Interviewer: The target is barrier-to-autointegration factor 1 from Rhabditida: MTSTSVKHREFVSEPMGEKEVTAVAGIGPTYGEKLSKAGFDKAYVLFGQFLLLKKEKELFVDWLKEVAGVSSNHALSAYNCLNEWSEQYI

The starting nanobody, numbered sequentially, is: EVQLLESGGGEVQPGGSLRLSCAASGFTDPVLASSWYRQAPGKQREWVSVILLKGRIYYAESVKGRFTISRDNAKNTLYLQMSSLRAEDTAVYYCAKIVEMPGGKHDNYWGQGTLVTVKP

Computed backbone of the complex, before any changes:
Amino acid sequence: MTSTSVKHREFVSEPMGEKEVTAVAGIGPTYGEKLSKAGFDKAYVLFGQFLLLKKEKELFVDWLKEVAGVSSNHALSAYNCLNEWSEQYI
Amino acid sequence: EVQLLESGGGEVQPGGSLRLSCAASGFTDPVLASSWYRQAPGKQREWVSVILLKGRIYYAESVKGRFTISRDNAKNTLYLQMSSLRAEDTAVYYCAKIVEMPGGKHDNYWGQGTLVTVKP
Repeated sequence: MTSTSVKHREFVSEPMGEKEVTAVAGIGPTYGEKLSKAGFDKAYVLFGQFLLLKKEKELFVDWLKEVAGVSSNHALSAYNCLNEWSEQYI
Repeated sequence: EVQLLESGGGEVQPGGSLRLSCAASGFTDPVLASSWYRQAPGKQREWVSVILLKGRIYYAESVKGRFTISRDNAKNTLYLQMSSLRAEDTAVYYCAKIVEMPGGKHDNYWGQGTLVTVKP
């Protein structure tokens, strides 16, 4: 399934490398700053948390709400982005 | 029965080195990624490093250049070579593996942890 945003398509088009957490779809500057303060400043750190939560949608969405106040829609966008990336590159 | 057993922890002086091992057995599902995490007293568990199924490796910024993750598939063992150790590296270190189960479900397996203490 193709993404719903340009940001999503760009993220999943290549290995994530050293990209900032704000490269992940759904994570803008405000959420990115909150995540960075919690220790999740790079996309790969957020991906590590995604793996810790077993790639489960509800666990990851709930965690994003808890750690950075991410809205349900934005958290779902981040989940779909990381999940599609994992299906292609893991 | 799936088991992960960490070893190699201990006490070390600042600037010292340790090599952690994580011996794996009993896995019947594909392992998608193998990771190291650590947890200092009173803190949340912190991601340290991962090696993905296809061999791509990532490190937390705090350990880049000092820690090296590797695996030996013949021995079914994951390693973390730690050098230039600092007091803030003091923690229990856990290995974890995520597997893909039938039906597209995933699960994590964890070791019991091995304690690394960097003396002040």

Designer: All structures and binding effects here are computed predictions rather than laboratory measurements.

Interviewer: Is Tyr58→Phe/Ile98→Phe in the binder an upgrade?

Designer: Yes, it's a predicted upgrade, and becomes the parent sequence. In CDR2, Phe58 sheds a hydroxyl and the contact with target Gly17, keeping Met16 and Tyr44. In CDR3, Phe98 still meets target Leu51, Lys54 and Lys55, and adds Ile90. The larger ring may fill that space better, but neither mutation is tested alone.

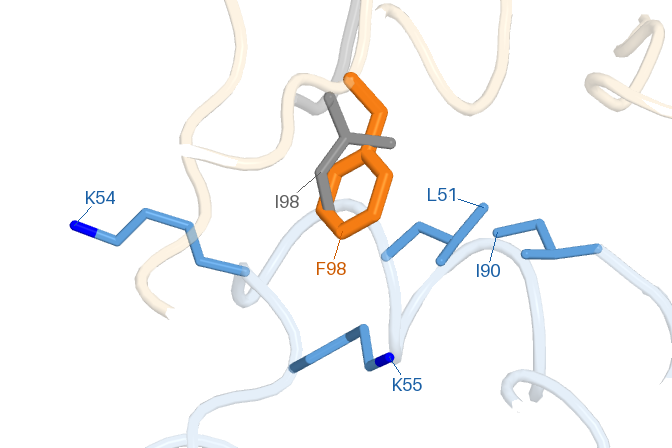
Ile98→Phe, old side chain gray and new orange, with target Leu51, Lys54, Lys55 and Ile90 in blue. Only one of the repeated predictions is pictured each time, with dashes for its possible hydrogen bonds; the text follows the consensus of the predictions, so the two can differ.

Interviewer: After Val31→Ile, does the binder attach better?

Designer: Yes, it's predicted to attach better, so Ile31 carries forward. Neither residue at this CDR1 position touches the target consistently, so the contacts don't explain the gain.

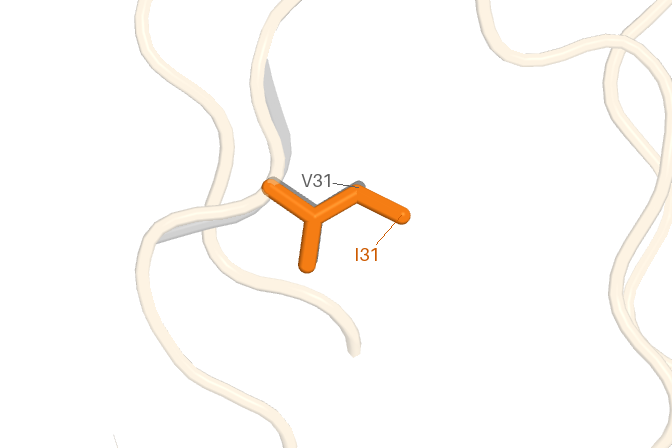
Val31→Ile, with no target residue close enough to draw.

Interviewer: Does Leu32→Ile/Lys54→Arg reduce the binder's hold?

Designer: Yes, the predicted hold is greatly reduced. Both positions still touch target Ile90, and Arg54 keeps lysine's hydrogen bonds, but binder Phe98 loses Ile90. Packing around that residue may be sensitive to shape.

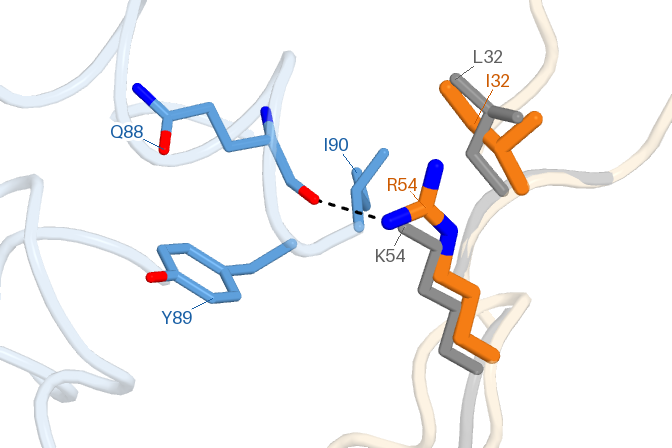
Leu32→Ile/Lys54→Arg beside target Gln88, Tyr89 and Ile90.

Interviewer: Is Ile31→Val/Asn108→Thr an upgrade over the parent sequence?

Designer: No, it's a large predicted downgrade. Asn108 in CDR3 hydrogen-bonds to the backbone of target Leu51 and Leu52, which the shorter threonine only grazes. That probably hurts, although this mutant also gives up the helpful Ile31.

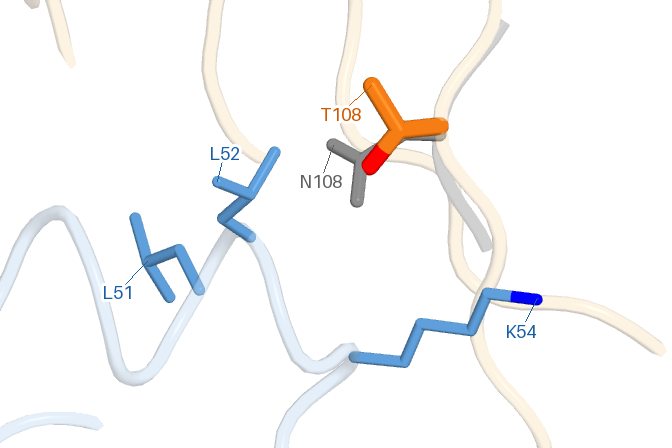
Asn108→Thr with target Leu51, Leu52 and Lys54.

Interviewer: Does the binder attach better with Arg56→Tyr/His106→Glu?

Designer: No, it attaches far less well in the model. Tyr56 keeps target Pro15 and Tyr89, but loses arginine's contact with Trp85 and hydrogen bond to Tyr89. Glu106 gains a salt bridge to target Lys55 while leaving Lys54. Elsewhere, binder Tyr59 and Asn108 each lose a hydrogen bond, and the gains apparently don't compensate.

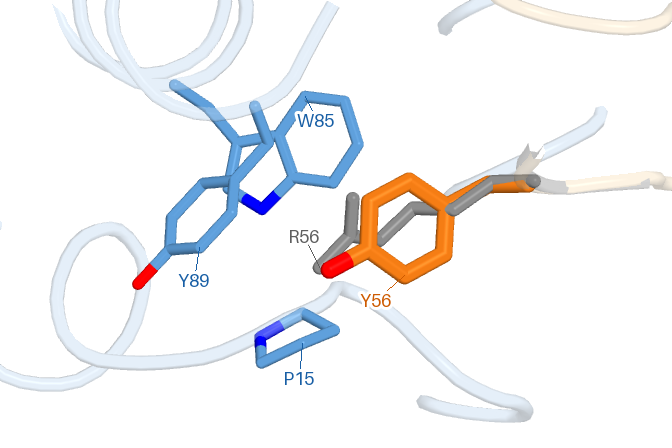
Arg56→Tyr with target Pro15, Trp85 and Tyr89.

Interviewer: Does Tyr59→Trp weaken the hold?

Designer: Yes, the computed hold is reduced. This CDR2 position bonds to target Tyr44 through its backbone either way, so the bigger ring adds nothing directly. Binder Lys64 loses its own hydrogen bond to Tyr44, which may contribute.

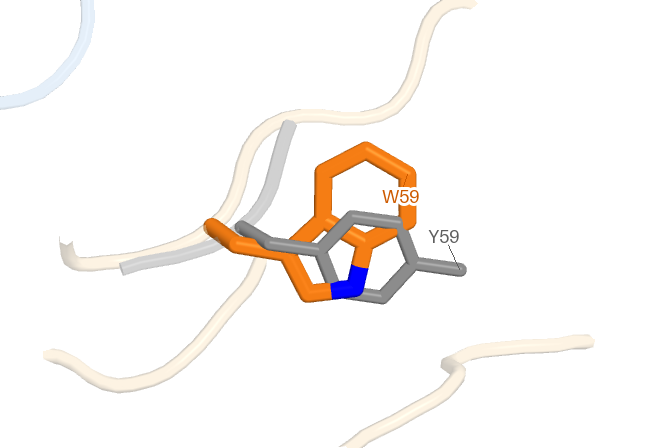
Tyr59→Trp, with no target residue near enough to show.

Interviewer: Is Leu32→Trp an upgrade?

Designer: No, it's a steep predicted downgrade. Leu32 rests against target Ile90, and tryptophan may be too bulky there. The mutant can't be placed reliably, so its contacts are unknown.

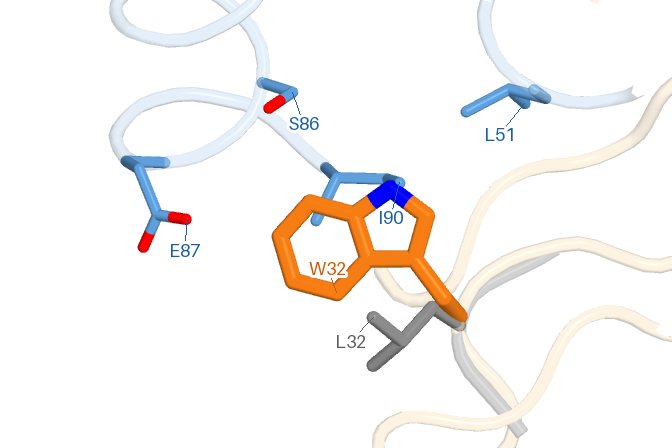
Leu32→Trp laid onto the parent's pose, with target Leu51, Ser86, Glu87 and Ile90.

Interviewer: After Arg56→Phe/Phe58→Ile, is attachment better?

Designer: No, predicted attachment is much poorer. Phe56 loses target Tyr89, and Ile58 loses Met16, keeping only Tyr44. Backbone hydrogen bonds from binder Leu53 and Tyr59 also disappear, suggesting that CDR2 sits less snugly.

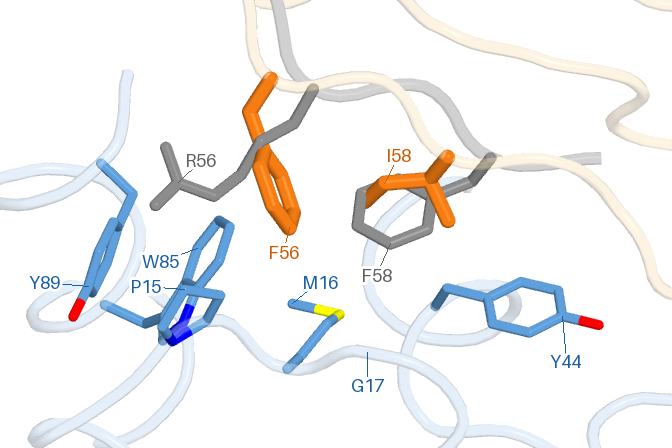
Arg56→Phe/Phe58→Ile with target Pro15, Met16, Tyr44, Trp85 and Tyr89.

Interviewer: Does Arg56→Ile reduce the hold?

Designer: No, the predicted hold becomes much firmer, and Ile56 joins the parent sequence. It gives up arginine's contact with target Pro15 and hydrogen bond to Tyr89, but still lies against Trp85 and Tyr89. Binder Phe58 now reaches Trp85 too. A compact hydrophobic side chain plausibly suits these aromatic rings better than a long, charged one.

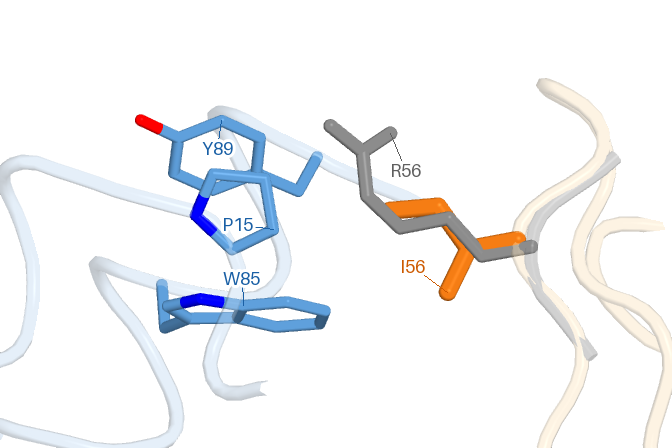
Arg56→Ile with target Pro15, Trp85 and Tyr89.

Interviewer: Is Lys54→Ile in the binder an upgrade?

Designer: No, it's a major predicted downgrade. Lysine hydrogen-bonds to the backbone of target Gln88, and both touches Ile90 and pairs backbones with it. Isoleucine's side chain can't hydrogen-bond, which may matter, but there is no dependable pose to check.

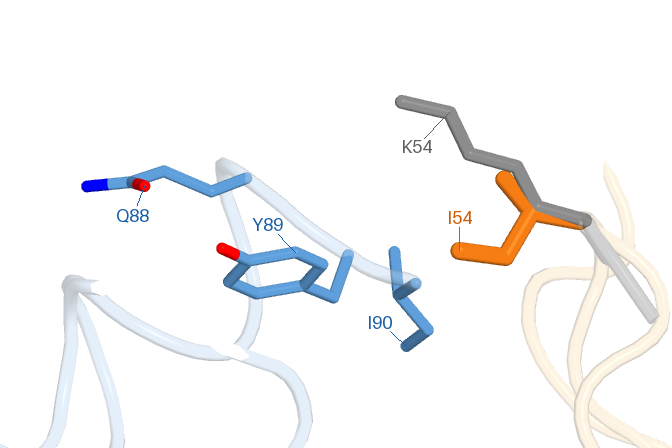
Lys54→Ile laid onto the parent's pose, with target Gln88, Tyr89 and Ile90.

Interviewer: Does Leu53→Pro make the binder attach better?

Designer: No, it's expected to attach far less well. Leu53 makes a backbone hydrogen bond with target Ile90, whereas proline merely touches it. Neighbouring binder Lys54 loses Ile90 as well. Proline lacks a backbone NH and restricts the loop, which probably disrupts this pairing.

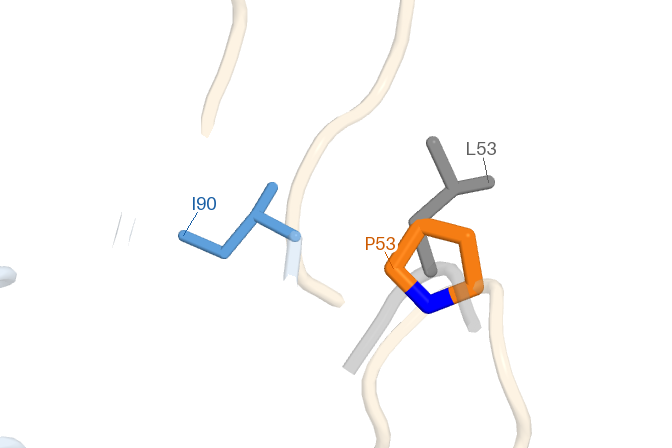
Leu53→Pro beside target Ile90.

Interviewer: With Ile56 present, does Tyr59→Trp reduce the hold?

Designer: Yes, the modelled hold is reduced again. The backbone bond to target Tyr44 persists, and this time binder Lys64 keeps its bond too. Losing that bond therefore can't explain both results, and the contacts leave the cause open.

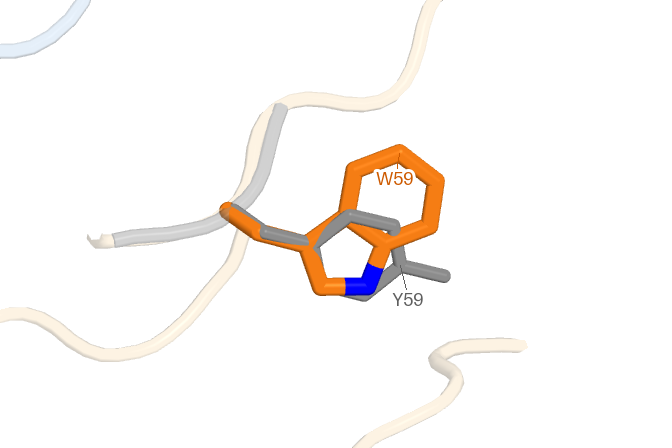
Tyr59→Trp, with no target residue within drawing range.

Interviewer: Is Leu52→Phe/Phe58→His an upgrade?

Designer: No, it's a large predicted downgrade, with no trustworthy pose. In the parent sequence, binder Leu52 meets target Phe47, Trp85 and Ile90, while Phe58 meets Met16, Tyr44 and Trp85. Extra bulk at 52 or polarity at 58 could upset this hydrophobic patch.

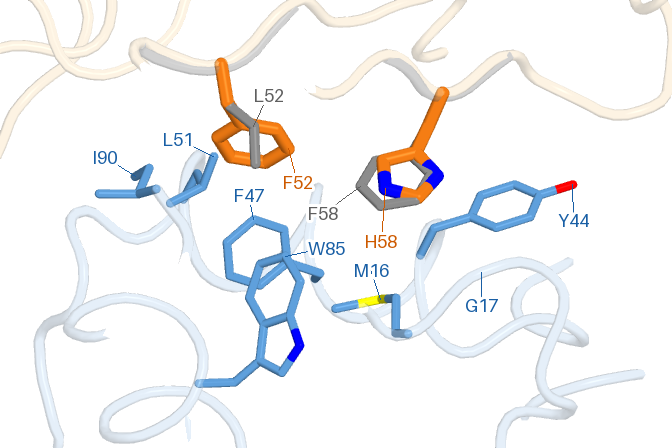
Leu52→Phe/Phe58→His laid onto the parent's pose, with target Met16, Tyr44, Phe47, Trp85 and Ile90.

Interviewer: After Leu32→Val/Phe58→Met, does it attach better?

Designer: No, computed attachment is far weaker. Val32 still touches target Ile90, but Met58 trades Tyr44 and Trp85 for Phe47. Binder Leu53 and Lys54 both lose their backbone bonds to Ile90. A flat ring may brace CDR2 better than flexible methionine, though Val32 could share the blame.

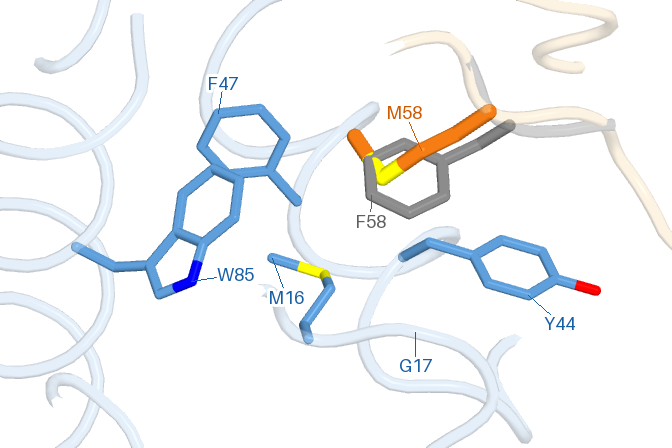
Phe58→Met with target Met16, Gly17, Tyr44, Phe47 and Trp85.

Interviewer: Does Leu52→Ile/Ile56→Tyr loosen the hold?

Designer: Yes, the predicted hold drops sharply. Ile52 loses target Phe47, and Tyr56 swaps Trp85 for Pro15. Both backbone bonds to target Ile90 go, as does the salt bridge from binder Asp107 to target Lys54. The new shapes may shift how the binder sits.

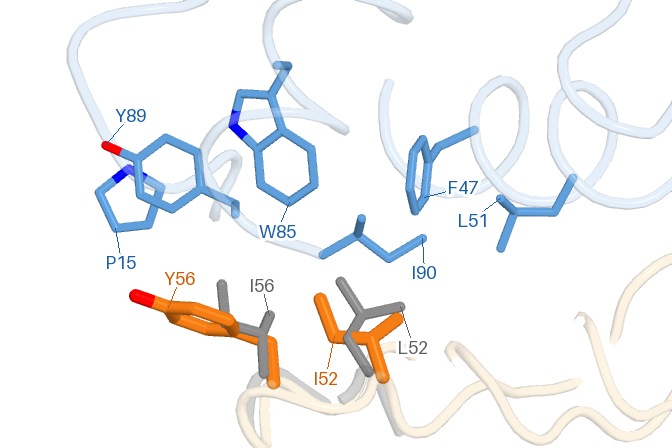
Leu52→Ile/Ile56→Tyr with target Pro15, Phe47, Trp85, Tyr89 and Ile90.

Interviewer: Is Leu53→Phe an upgrade?

Designer: No, it's a predicted sideways move, so Leu53 stays. The backbone bond to target Ile90 survives. Together with the proline mutant, this suggests that the backbone matters more here than the side chain.

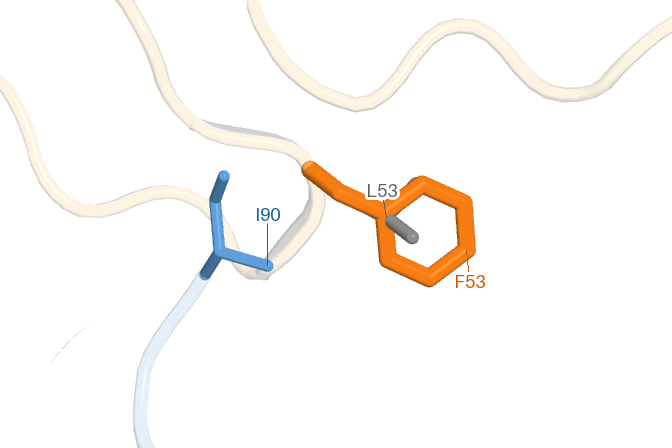
Leu53→Phe beside target Ile90.

Interviewer: Does the binder attach better with Lys54→Ser/Ile56→Trp?

Designer: No, it's predicted to attach much less well. Ser54 bonds to the backbone of target Tyr89 and Ile90, but loses the Gln88 bond and the packing against Ile90. Trp56 leaves target Trp85 and Tyr89 for Pro15, and binder Asp107 loses its salt bridge. Either mutation could be responsible.

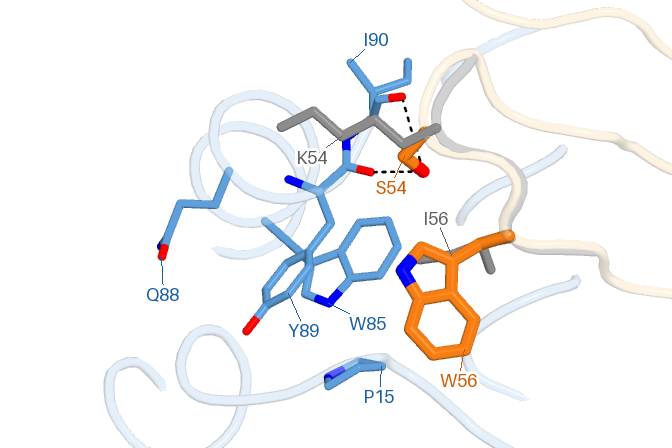
Lys54→Ser/Ile56→Trp with target Pro15, Trp85, Gln88, Tyr89 and Ile90.

Interviewer: Does Lys54→Val reduce the binder's hold?

Designer: Yes, the expected hold is greatly reduced, and the mutant's placement is uncertain. Like isoleucine, valine lacks lysine's reach and its amine for bonding to target Gln88, a plausible reason for both results.

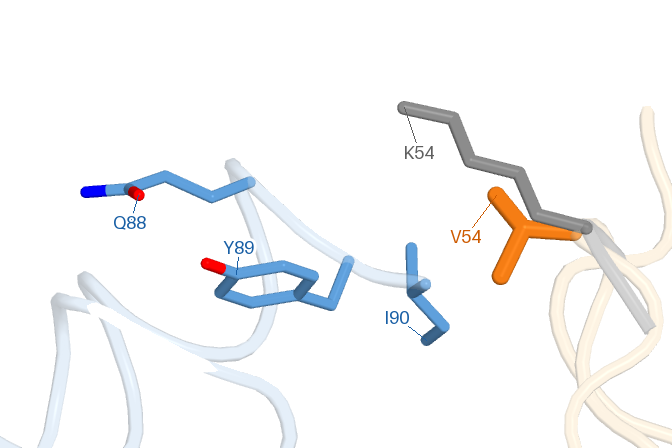
Lys54→Val laid onto the parent's pose, with target Gln88, Tyr89 and Ile90.

Interviewer: Which design ranks best overall?

Designer: The one carrying Val31→Ile/Arg56→Ile/Tyr58→Phe/Ile98→Phe. It has a confidently modelled interface and is predicted to bind far better than the start: EVQLLESGGGEVQPGGSLRLSCAASGFTDPILASSWYRQAPGKQREWVSVILLKGIIFYAESVKGRFTISRDNAKNTLYLQMSSLRAEDTAVYYCAKFVEMPGGKHDNYWGQGTLVTVKP

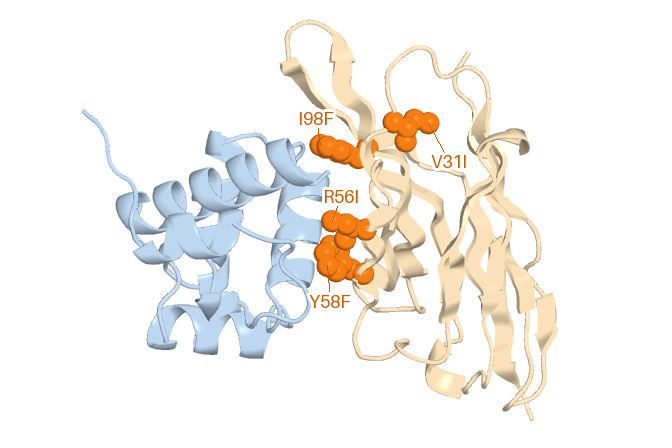
The final complex, target pale blue and binder pale orange, with side chains that differ from the start as orange spheres.

Interviewer: What does this target want from a binder?

Designer: The predictions favor a closely fitted hydrophobic CDR2 around target Trp85, with leucine at 52, compact isoleucine at 56 and phenylalanine at 58. They also favor backbone hydrogen bonds from binder positions 53 and 54 to the target's terminal Ile90, with lysine at 54 reaching Gln88. Binder Leu32 and Phe98 add packing around Ile90, Asn108 supplies an amide for the backbone of target Leu51 and Leu52, and Ile31 helps without a steady contact.

Binder position 53 tolerates phenylalanine, but the predictions argue against proline there, tryptophan at 32 or 59, and isoleucine or valine at 54. Aromatics at 56 and replacements for Leu52, Phe58 or Asn108 also fare poorly, though always alongside another mutation, so those warnings are less certain.